The target is a bacterial DUF4259 domain-containing protein.

Target sequence: MGAWGMGVFDDDTSCDLLYDAMDTDAGTFIAKAVGHKDSDYLEYDDCHEVIVSGAILDSLLVGTKYSHETEGYDDWLSKQDKSALSKYKEDIVSGLNLVLSDKSELNELWQENEEDYPTWKSNIEGIIANLRS

Starting minibinder sequence: SLEAAIAKIKESMLDAVEMFEKKLAMLRASGKDSPAAIAELEANYEYMMQLRQNYLDALLELKREGKSSEENVKEAKMAYLRALLQ

Structure prediction before any mutation:
Amino acid sequence: MGAWGMGVFDDDTSCDLLYDAMDTDAGTFIAKAVGHKDSDYLEYDDCHEVIVSGAILDSLLVGTKYSHETEGYDDWLSKQDKSALSKYKEDIVSGLNLVLSDKSELNELWQENEEDYPTWKSNIEGIIANLRS
Amino acid sequence: SLEAAIAKIKESMLDAVEMFEKKLAMLRASGKDSPAAIAELEANYEYMMQLRQNYLDALLELKREGKSSEENVKEAKMAYLRALLQ
Repeated sequence: MGAWGMGVFDDDTSCDLLYDAMDTDAGTFIAKAVGHKDSDYLEYDDCHEVIVSGAILDSLLVGTKYSHETEGYDDWLSKQDKSALSKYKEDIVSGLNLVLSDKSELNELWQENEEDYPTWKSNIEGIIANLRS
Repeated sequence: SLEAAIAKIKESMLDAVEMFEKKLAMLRASGKDSPAAIAELEANYEYMMQLRQNYLDALLELKREGKSSEENVKEAKMAYLRALLQ
């Protein structure tokens, strides 16, 4: 079972990436994802790296809570150094816009699910809105 | 490139083993490790690993036989990616 909803952490890939982030720190994980900000094409995993980074950044800078079942994530999040993270907001927003574009493998896959695509898209747009606020 | 795709899926398979072990350890640490919960985690791991193997096999066949195998690679990749979203 790869995905069980349209939320940021409702799929196995995003949860696996969250564990990868928890093995390092938010700054290191987000800095890697920023490399996607102007890519010509985002593969499936690239898209999730940007989304997960956006959700982490949103939670740390804005306080947004994302539903998840990853034990230890809330504690890990509370221990992260936020002091140098706002510099990533523009680049992560740029990457999230690419995730929602025709350059995104994940967008192409979700578009096959006409019923749920609007909800998935709206969730990503929500991250963008929060990071711009 | 074909070689990059082969390397990436092989790395994904190694990462999947490590991630399965982490998920199992976390399940046990939380006390939510009923026999049914463990069996479900194992079944999902085995299913996803099989799809990774199918994609790797298709890539290796494309490398040996060229363009005649491109449709098999596309089908195997999409089966794997769709399963990641199910």

Every structure and binding effect described here was computed, and none was measured.

## Leu85 to Phe, Gln86 to Arg

The first variant changed the binder's Leu85 to Phe and Gln86 to Arg, and was predicted to weaken binding. Leu85, on helix 3, had nestled among the target's Tyr44, Leu106, Leu109 and Trp110, while Gln86 only grazed target residues Met1 to Ala3. The variant could not be placed reliably on the target. Phenylalanine may have been too bulky, though neither mutation was tested alone. The starting design remained the parent sequence.

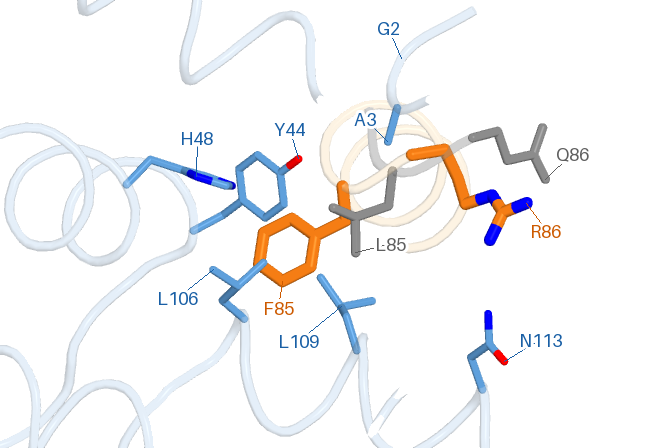
Leu85 to Phe and Gln86 to Arg are overlaid on the earlier pose, with old side chains gray, new ones orange, and target residues including Tyr44, Leu106 and Leu109 blue. These views use one predicted model apiece and draw its polar contacts as dashes; the text counts only contacts that most of the models share.

## Met26 to Phe, Ser30 to Arg

On helix 1, Met26 to Phe and Ser30 to Arg together left predicted binding about the same. Phenylalanine kept methionine's contact with the target's Tyr19 and also reached its Glu71. Arginine formed a salt bridge with that glutamate, which serine had hardly touched. The added contacts brought no clear advantage, and neither mutation was kept.

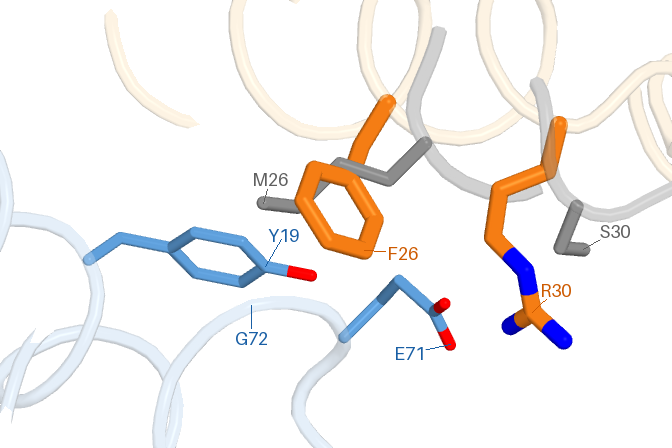
Met26 to Phe and Ser30 to Arg appear beside target Tyr19, Glu71 and Gly72.

## Asn44 to Asp

Changing the binder's Asn44 to Asp, on helix 2, made little predicted difference. Asparagine had hydrogen-bonded to the target's Asp12, whereas aspartate rested against its Met1. That hydrogen bond therefore seemed dispensable, but the parent sequence stayed as it was.

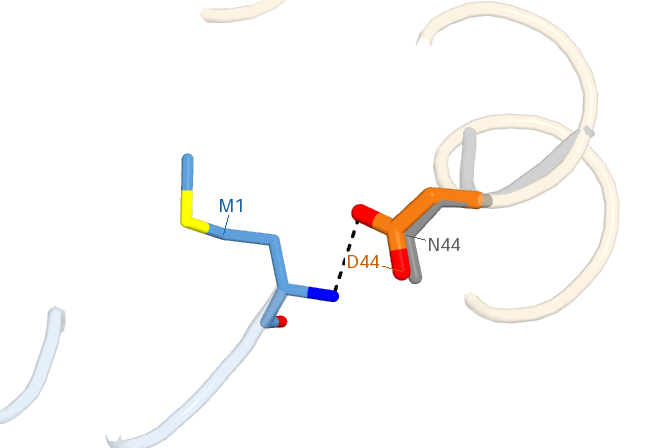
Asn44 to Asp is shown near target Met1, with the old binder overlaid on the new pose.

## Lys8 to Val

With Lys8 to Val, the binder was about as likely to bind as before, by the model. This helix 1 lysine had formed a salt bridge with the target's Glu43, and valine made no lasting contact. Water competes for charged groups, which may explain why the bridge was worth so little. Lys8 was retained.

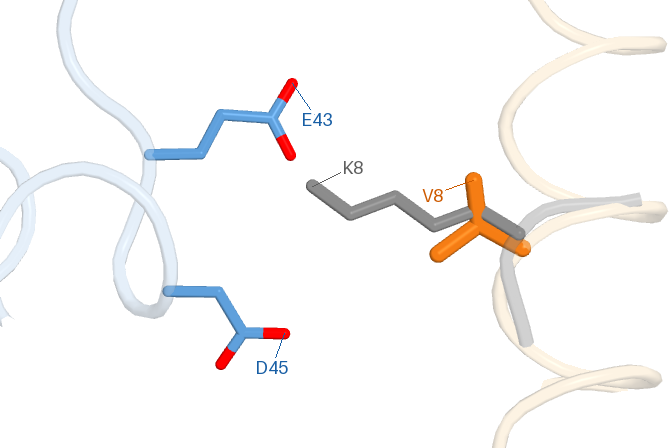
Lys8 to Val is drawn with target Glu43 and Asp45.

## Asn44 to Arg

Mutating the binder's Asn44 to Arg was predicted to strengthen binding. The hydrogen bond to the target's Asp12 gave way to packing against its Met1. Aspartate had made the same exchange without benefit, so these contacts did not explain the gain, although a positive charge may suit such an acidic target. This variant became the parent sequence.

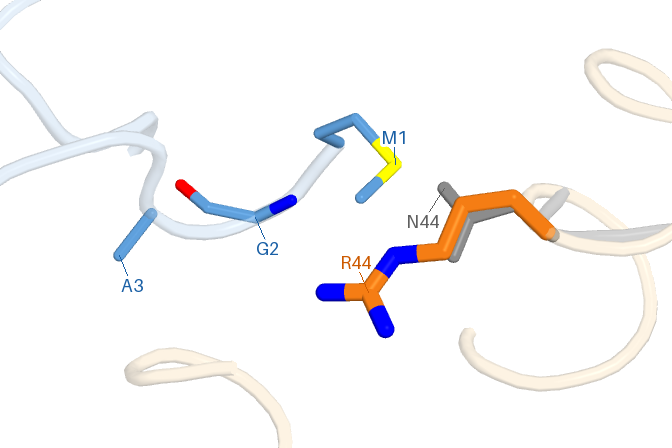
Asn44 to Arg is shown by target Met1, Gly2 and Ala3, with the old binder superimposed on the new pose.

## Leu85 to Tyr

The binder's Leu85 to Tyr mutation gave a predicted loss. Leucine had fitted against the target's Tyr44, Leu106, Leu109 and Trp110, but with tyrosine no dependable binding arrangement emerged. Together with the earlier phenylalanine variant, this suggested that the hydrophobic patch accommodates leucine better than a larger, rigid ring. Leu85 stayed.

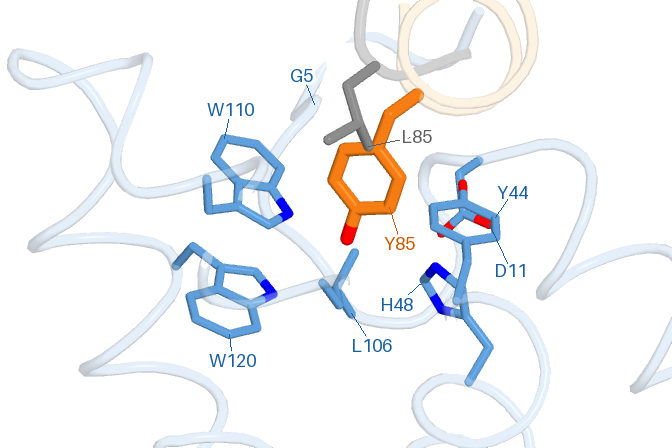
Leu85 to Tyr appears among target residues including Tyr44, Leu106 and Trp110.

## Met78 to Gln

On helix 3, Met78 to Gln was predicted to be roughly neutral. Methionine had lain against the target's Leu109, while the more polar glutamine only brushed that residue and Glu112. Elsewhere, binder Lys23 switched its salt bridge from target Asp12 to Asp16, binder Lys22 and Met26 gained contacts, and binder Lys77 lost its bridge to target Glu43. These shifts may have balanced out, and the mutation was dropped.

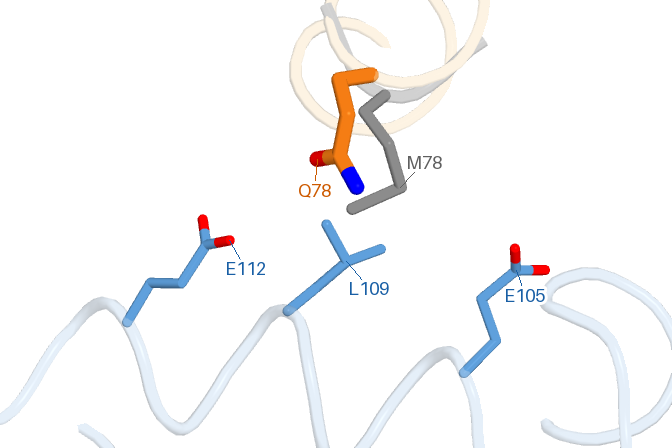
Met78 to Gln is seen alongside target Glu105, Leu109 and Glu112.

## Lys22 to Gly, Lys23 to Leu

Combining Lys22 to Gly with Lys23 to Leu on helix 1 scarcely altered predicted binding. Lys22 had only skimmed the target's Tyr19, and glycine made no persistent contact. Lys23 had bridged to target Asp12 and hydrogen-bonded to the backbone of target Met1, whereas leucine merely grazed Met1. New packing between binder Met78 and target Glu108 may have compensated. Both lysines remained in the parent sequence.

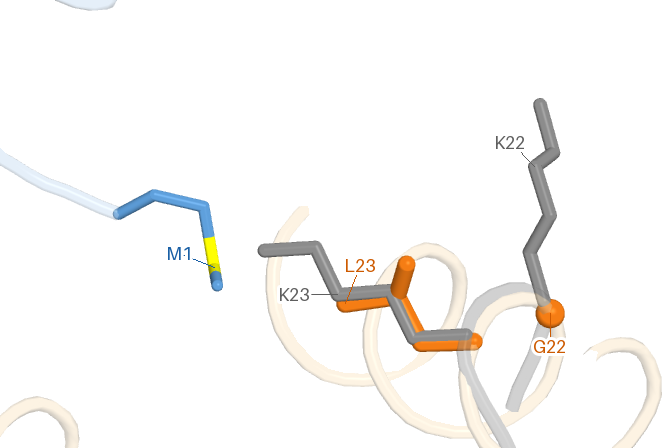
Lys22 to Gly and Lys23 to Leu are shown with target Met1, the old binder laid over the new pose.

## Leu84 to Ile

Changing Leu84 to Ile on helix 3 was predicted to impair binding severely. Leucine had leaned on the target's Tyr44, and its backbone had hydrogen-bonded to the backbone of target Ala3. The variant had no convincing placement. Isoleucine is the same size but branches closer to the backbone, which may have disturbed either interaction. The mutation was rejected.

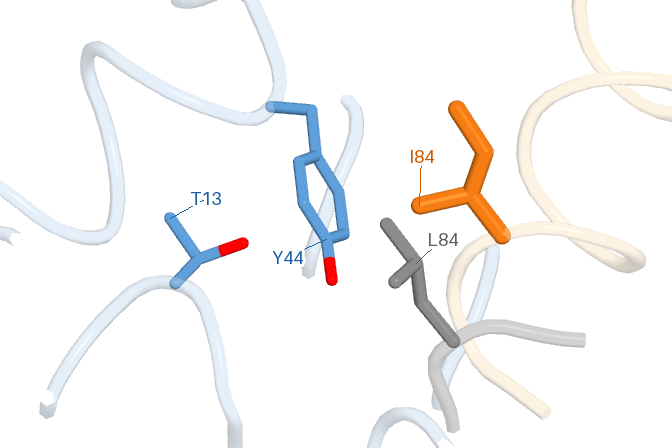
Leu84 to Ile is pictured with target Thr13 and Tyr44.

## Ser30 to Trp, Met48 to Gln

Ser30 to Trp on helix 1 and Met48 to Gln on helix 2 produced a large predicted gain. Neither old residue had held a steady contact in the parent sequence. Tryptophan now spread its broad ring over the target's Glu71, Gly72 and Asp75, while glutamine packed against target Asp12 and hydrogen-bonded to it, a natural pairing of amide and carboxylate.

The binder also shifted, so that its Lys22 bridged to target Asp20 and Asp23 and its Lys23 let go of target Asp12. Engaging two idle positions plausibly helped, but their contributions could not be separated. Both mutations joined Arg44 in the new parent sequence.

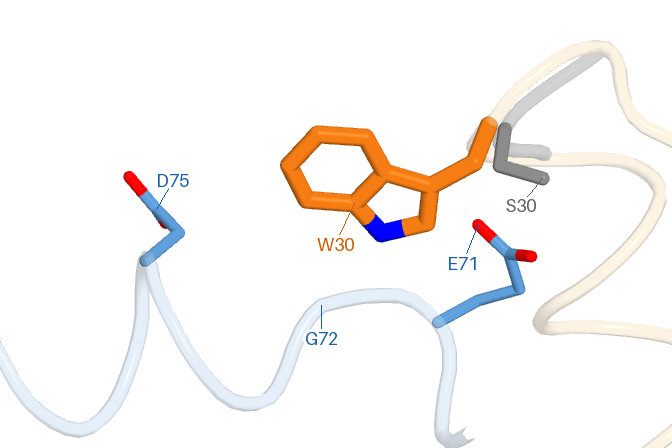
Ser30 to Trp is shown against target Glu71, Gly72 and Asp75, with the old binder overlaid on the new pose.

## Lys22 to Ile, Leu81 to Phe

A variant carrying Lys22 to Ile and Leu81 to Phe was less likely to bind, by the model. On helix 1, isoleucine still touched the target's Tyr19 but could not replace the salt bridges to its Asp20 and Asp23. On helix 3, phenylalanine kept leucine's contacts with target Tyr44 and Glu105 but lost Leu109. Among other shifts, binder Glu40 approached the similarly charged target Glu69. Either mutation could have been responsible, and both were discarded.

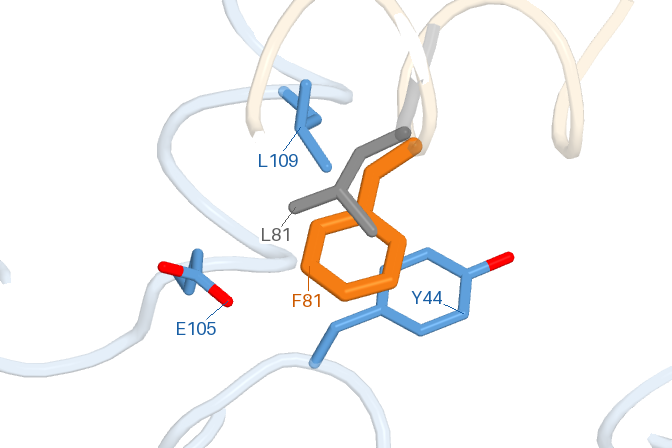
Leu81 to Phe is drawn beside target Tyr44, Glu105 and Leu109.

## Met78 to Leu, Arg82 to Glu

Met78 to Leu and Arg82 to Glu, both on helix 3, were together predicted to weaken binding. Methionine had packed against the target's Glu108 and Leu109, but leucine hardly reached Leu109. Arginine's salt bridge with target Glu112 was replaced by two negative charges close together. Repulsion seemed the likelier cause, since glutamine at position 78 had been tolerated in an earlier parent sequence, but this variant could not establish that. Neither mutation was kept.

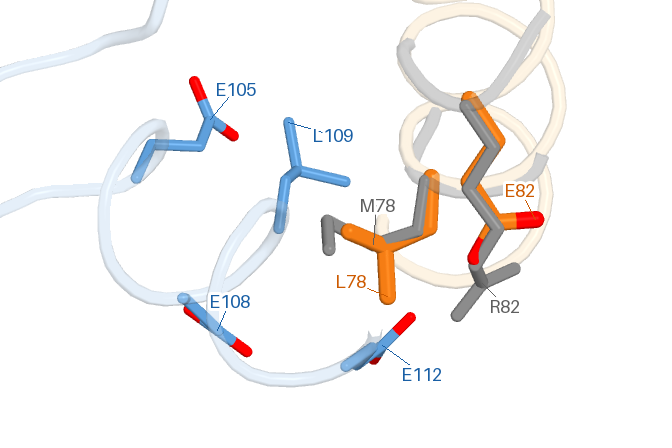
Met78 to Leu and Arg82 to Glu appear with target Glu105, Glu108, Leu109 and Glu112.

## Lys74 to Arg

Predicted binding held about steady when helix 3 took the Lys74 to Arg mutation. Arginine reproduced lysine's hydrogen bond to the target's Tyr41 and its salt bridges to target Glu105 and Glu108. Either long, positive side chain apparently served, and lysine stayed.

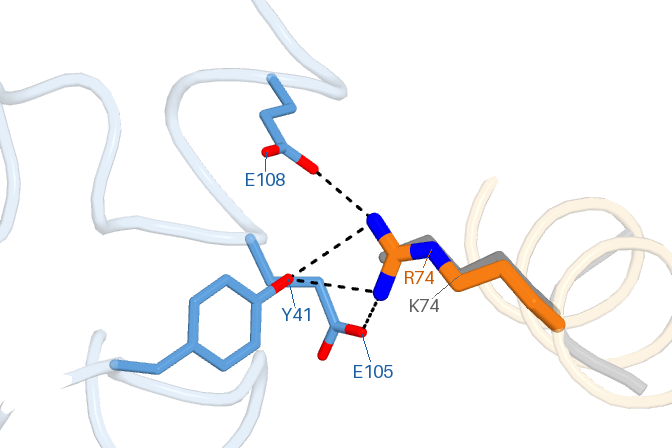
Lys74 to Arg is shown with target Tyr41, Glu105 and Glu108.

## Arg44 to Met

Changing the binder's Arg44 to Met had no appreciable predicted effect. In this parent sequence, arginine formed a salt bridge with the target's Asp12, which methionine only brushed. The charge thus seemed unnecessary here, perhaps because binder Gln48 now also engaged Asp12. Arg44 was carried forward.

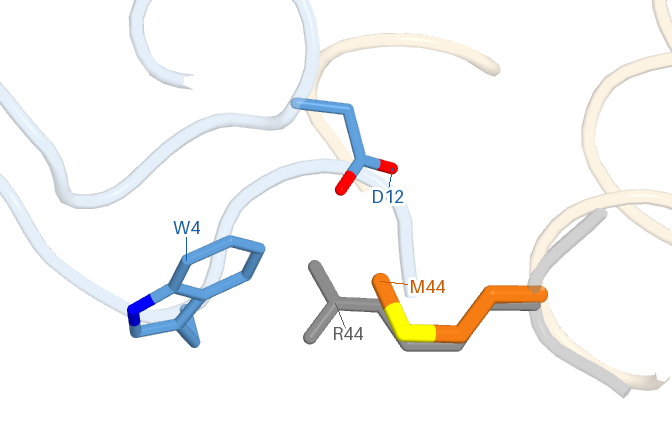
Arg44 to Met is seen near target Trp4 and Asp12.

## Met19 to Glu

On helix 1, Met19 to Glu brought a large predicted loss. Methionine had rested on the target's Asp16 and Tyr19. Glutamate lost the tyrosine contact and put a negative charge beside target Asp16 and Asp20. Binder Lys22 also lost its packing with target Tyr19, and binder Lys74 its hydrogen bond to target Tyr41. Repulsion probably compounded the poorer packing, and Met19 was retained.

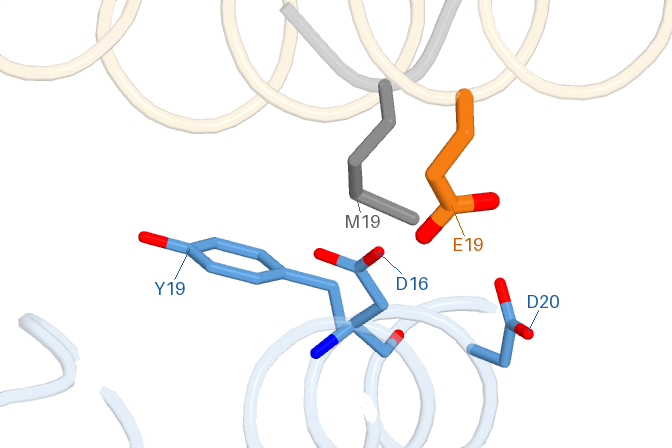
Met19 to Glu is pictured beside target Asp16, Tyr19 and Asp20.

## Arg44 to Leu, Gln86 to Ile

With Arg44 to Leu and Gln86 to Ile, the binder was far less likely to bind, by the model. Arginine had bridged to the target's Asp12, and the terminal glutamine had lightly touched its Met1, Gly2 and Ala3. No trustworthy arrangement was found for the variant, leaving the cause unclear. Losing the bridge seemed insufficient, because methionine at position 44 had been tolerated. Both mutations were set aside.

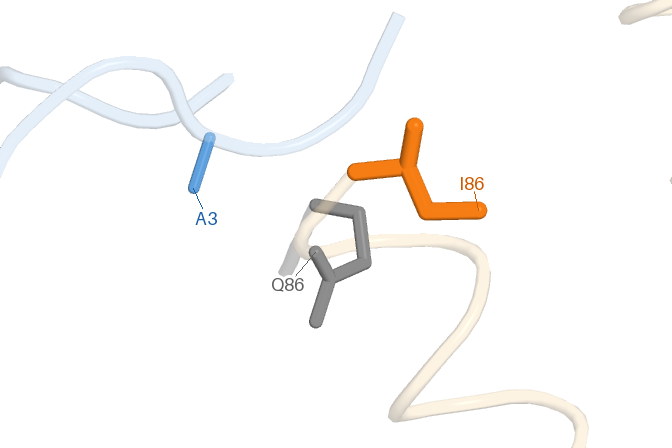
Gln86 to Ile is drawn next to target Ala3.

## Lys32 to Arg, Leu81 to Met

Pairing Lys32 to Arg with Leu81 to Met left predicted binding essentially unchanged. In the loop after helix 1, arginine added a salt bridge to the target's Glu71, against which lysine had already packed. On helix 3, flexible methionine preserved leucine's contacts with target Tyr44, Glu105 and Leu109. Losses elsewhere, including binder Leu85's contact with target Leu106, may have offset the new bridge. The parent sequence was kept.

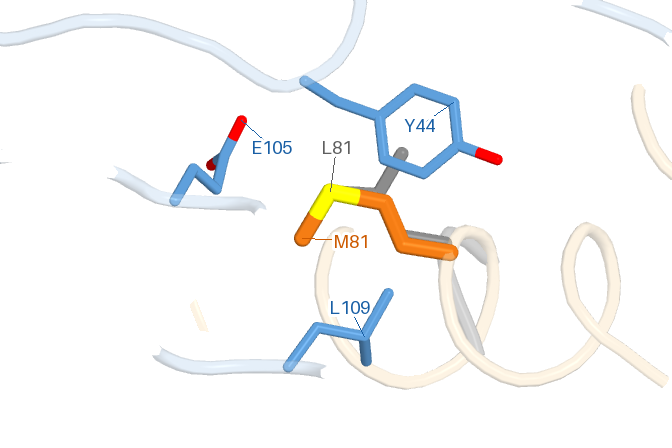
Leu81 to Met appears with target Tyr44, Glu105 and Leu109.

## The design and its interface

The best design overall carried Ser30 to Trp, Asn44 to Arg and Met48 to Gln. By the model, it was far more likely to bind than the starting design, and its interface was predicted with confidence.

Final sequence: SLEAAIAKIKESMLDAVEMFEKKLAMLRAWGKDSPAAIAELEARYEYQMQLRQNYLDALLELKREGKSSEENVKEAKMAYLRALLQ

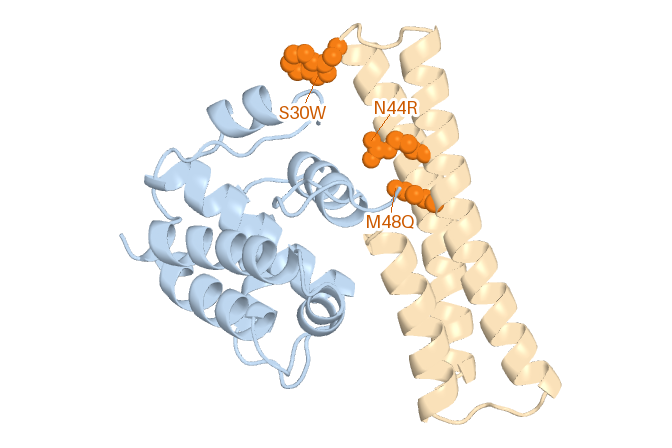
The whole final complex shows the target in pale blue, the binder in pale orange, and the side chains that differ from the start as orange spheres.

The predictions favored aliphatic side chains on helix 3, facing the target's hydrophobic patch of Tyr44, Leu106, Leu109 and Trp110. Leucine was preferred at binder positions 84 and 85, while leucine or methionine appeared acceptable at 81. Nearby, positive residues at binder positions 74, 77 and 82 met the target's glutamates.

On helix 1, the favored design placed uncharged Met19 against target Asp16 and Tyr19, and Lys22 by target Asp20 and Asp23. The largest predicted gain came jointly from binder Trp30, covering target Glu71, Gly72 and Asp75, and binder Gln48, hydrogen-bonding to target Asp12. With those in place, binder position 44 accepted arginine or methionine.

The predictions disfavored isoleucine at binder position 84, aromatic rings at 85, and negative charge at 19 and probably 82. They gave no clear reward to variants that added a salt bridge to target Glu71, so even on this acidic surface, an extra charge pair was no guarantee of stronger predicted binding.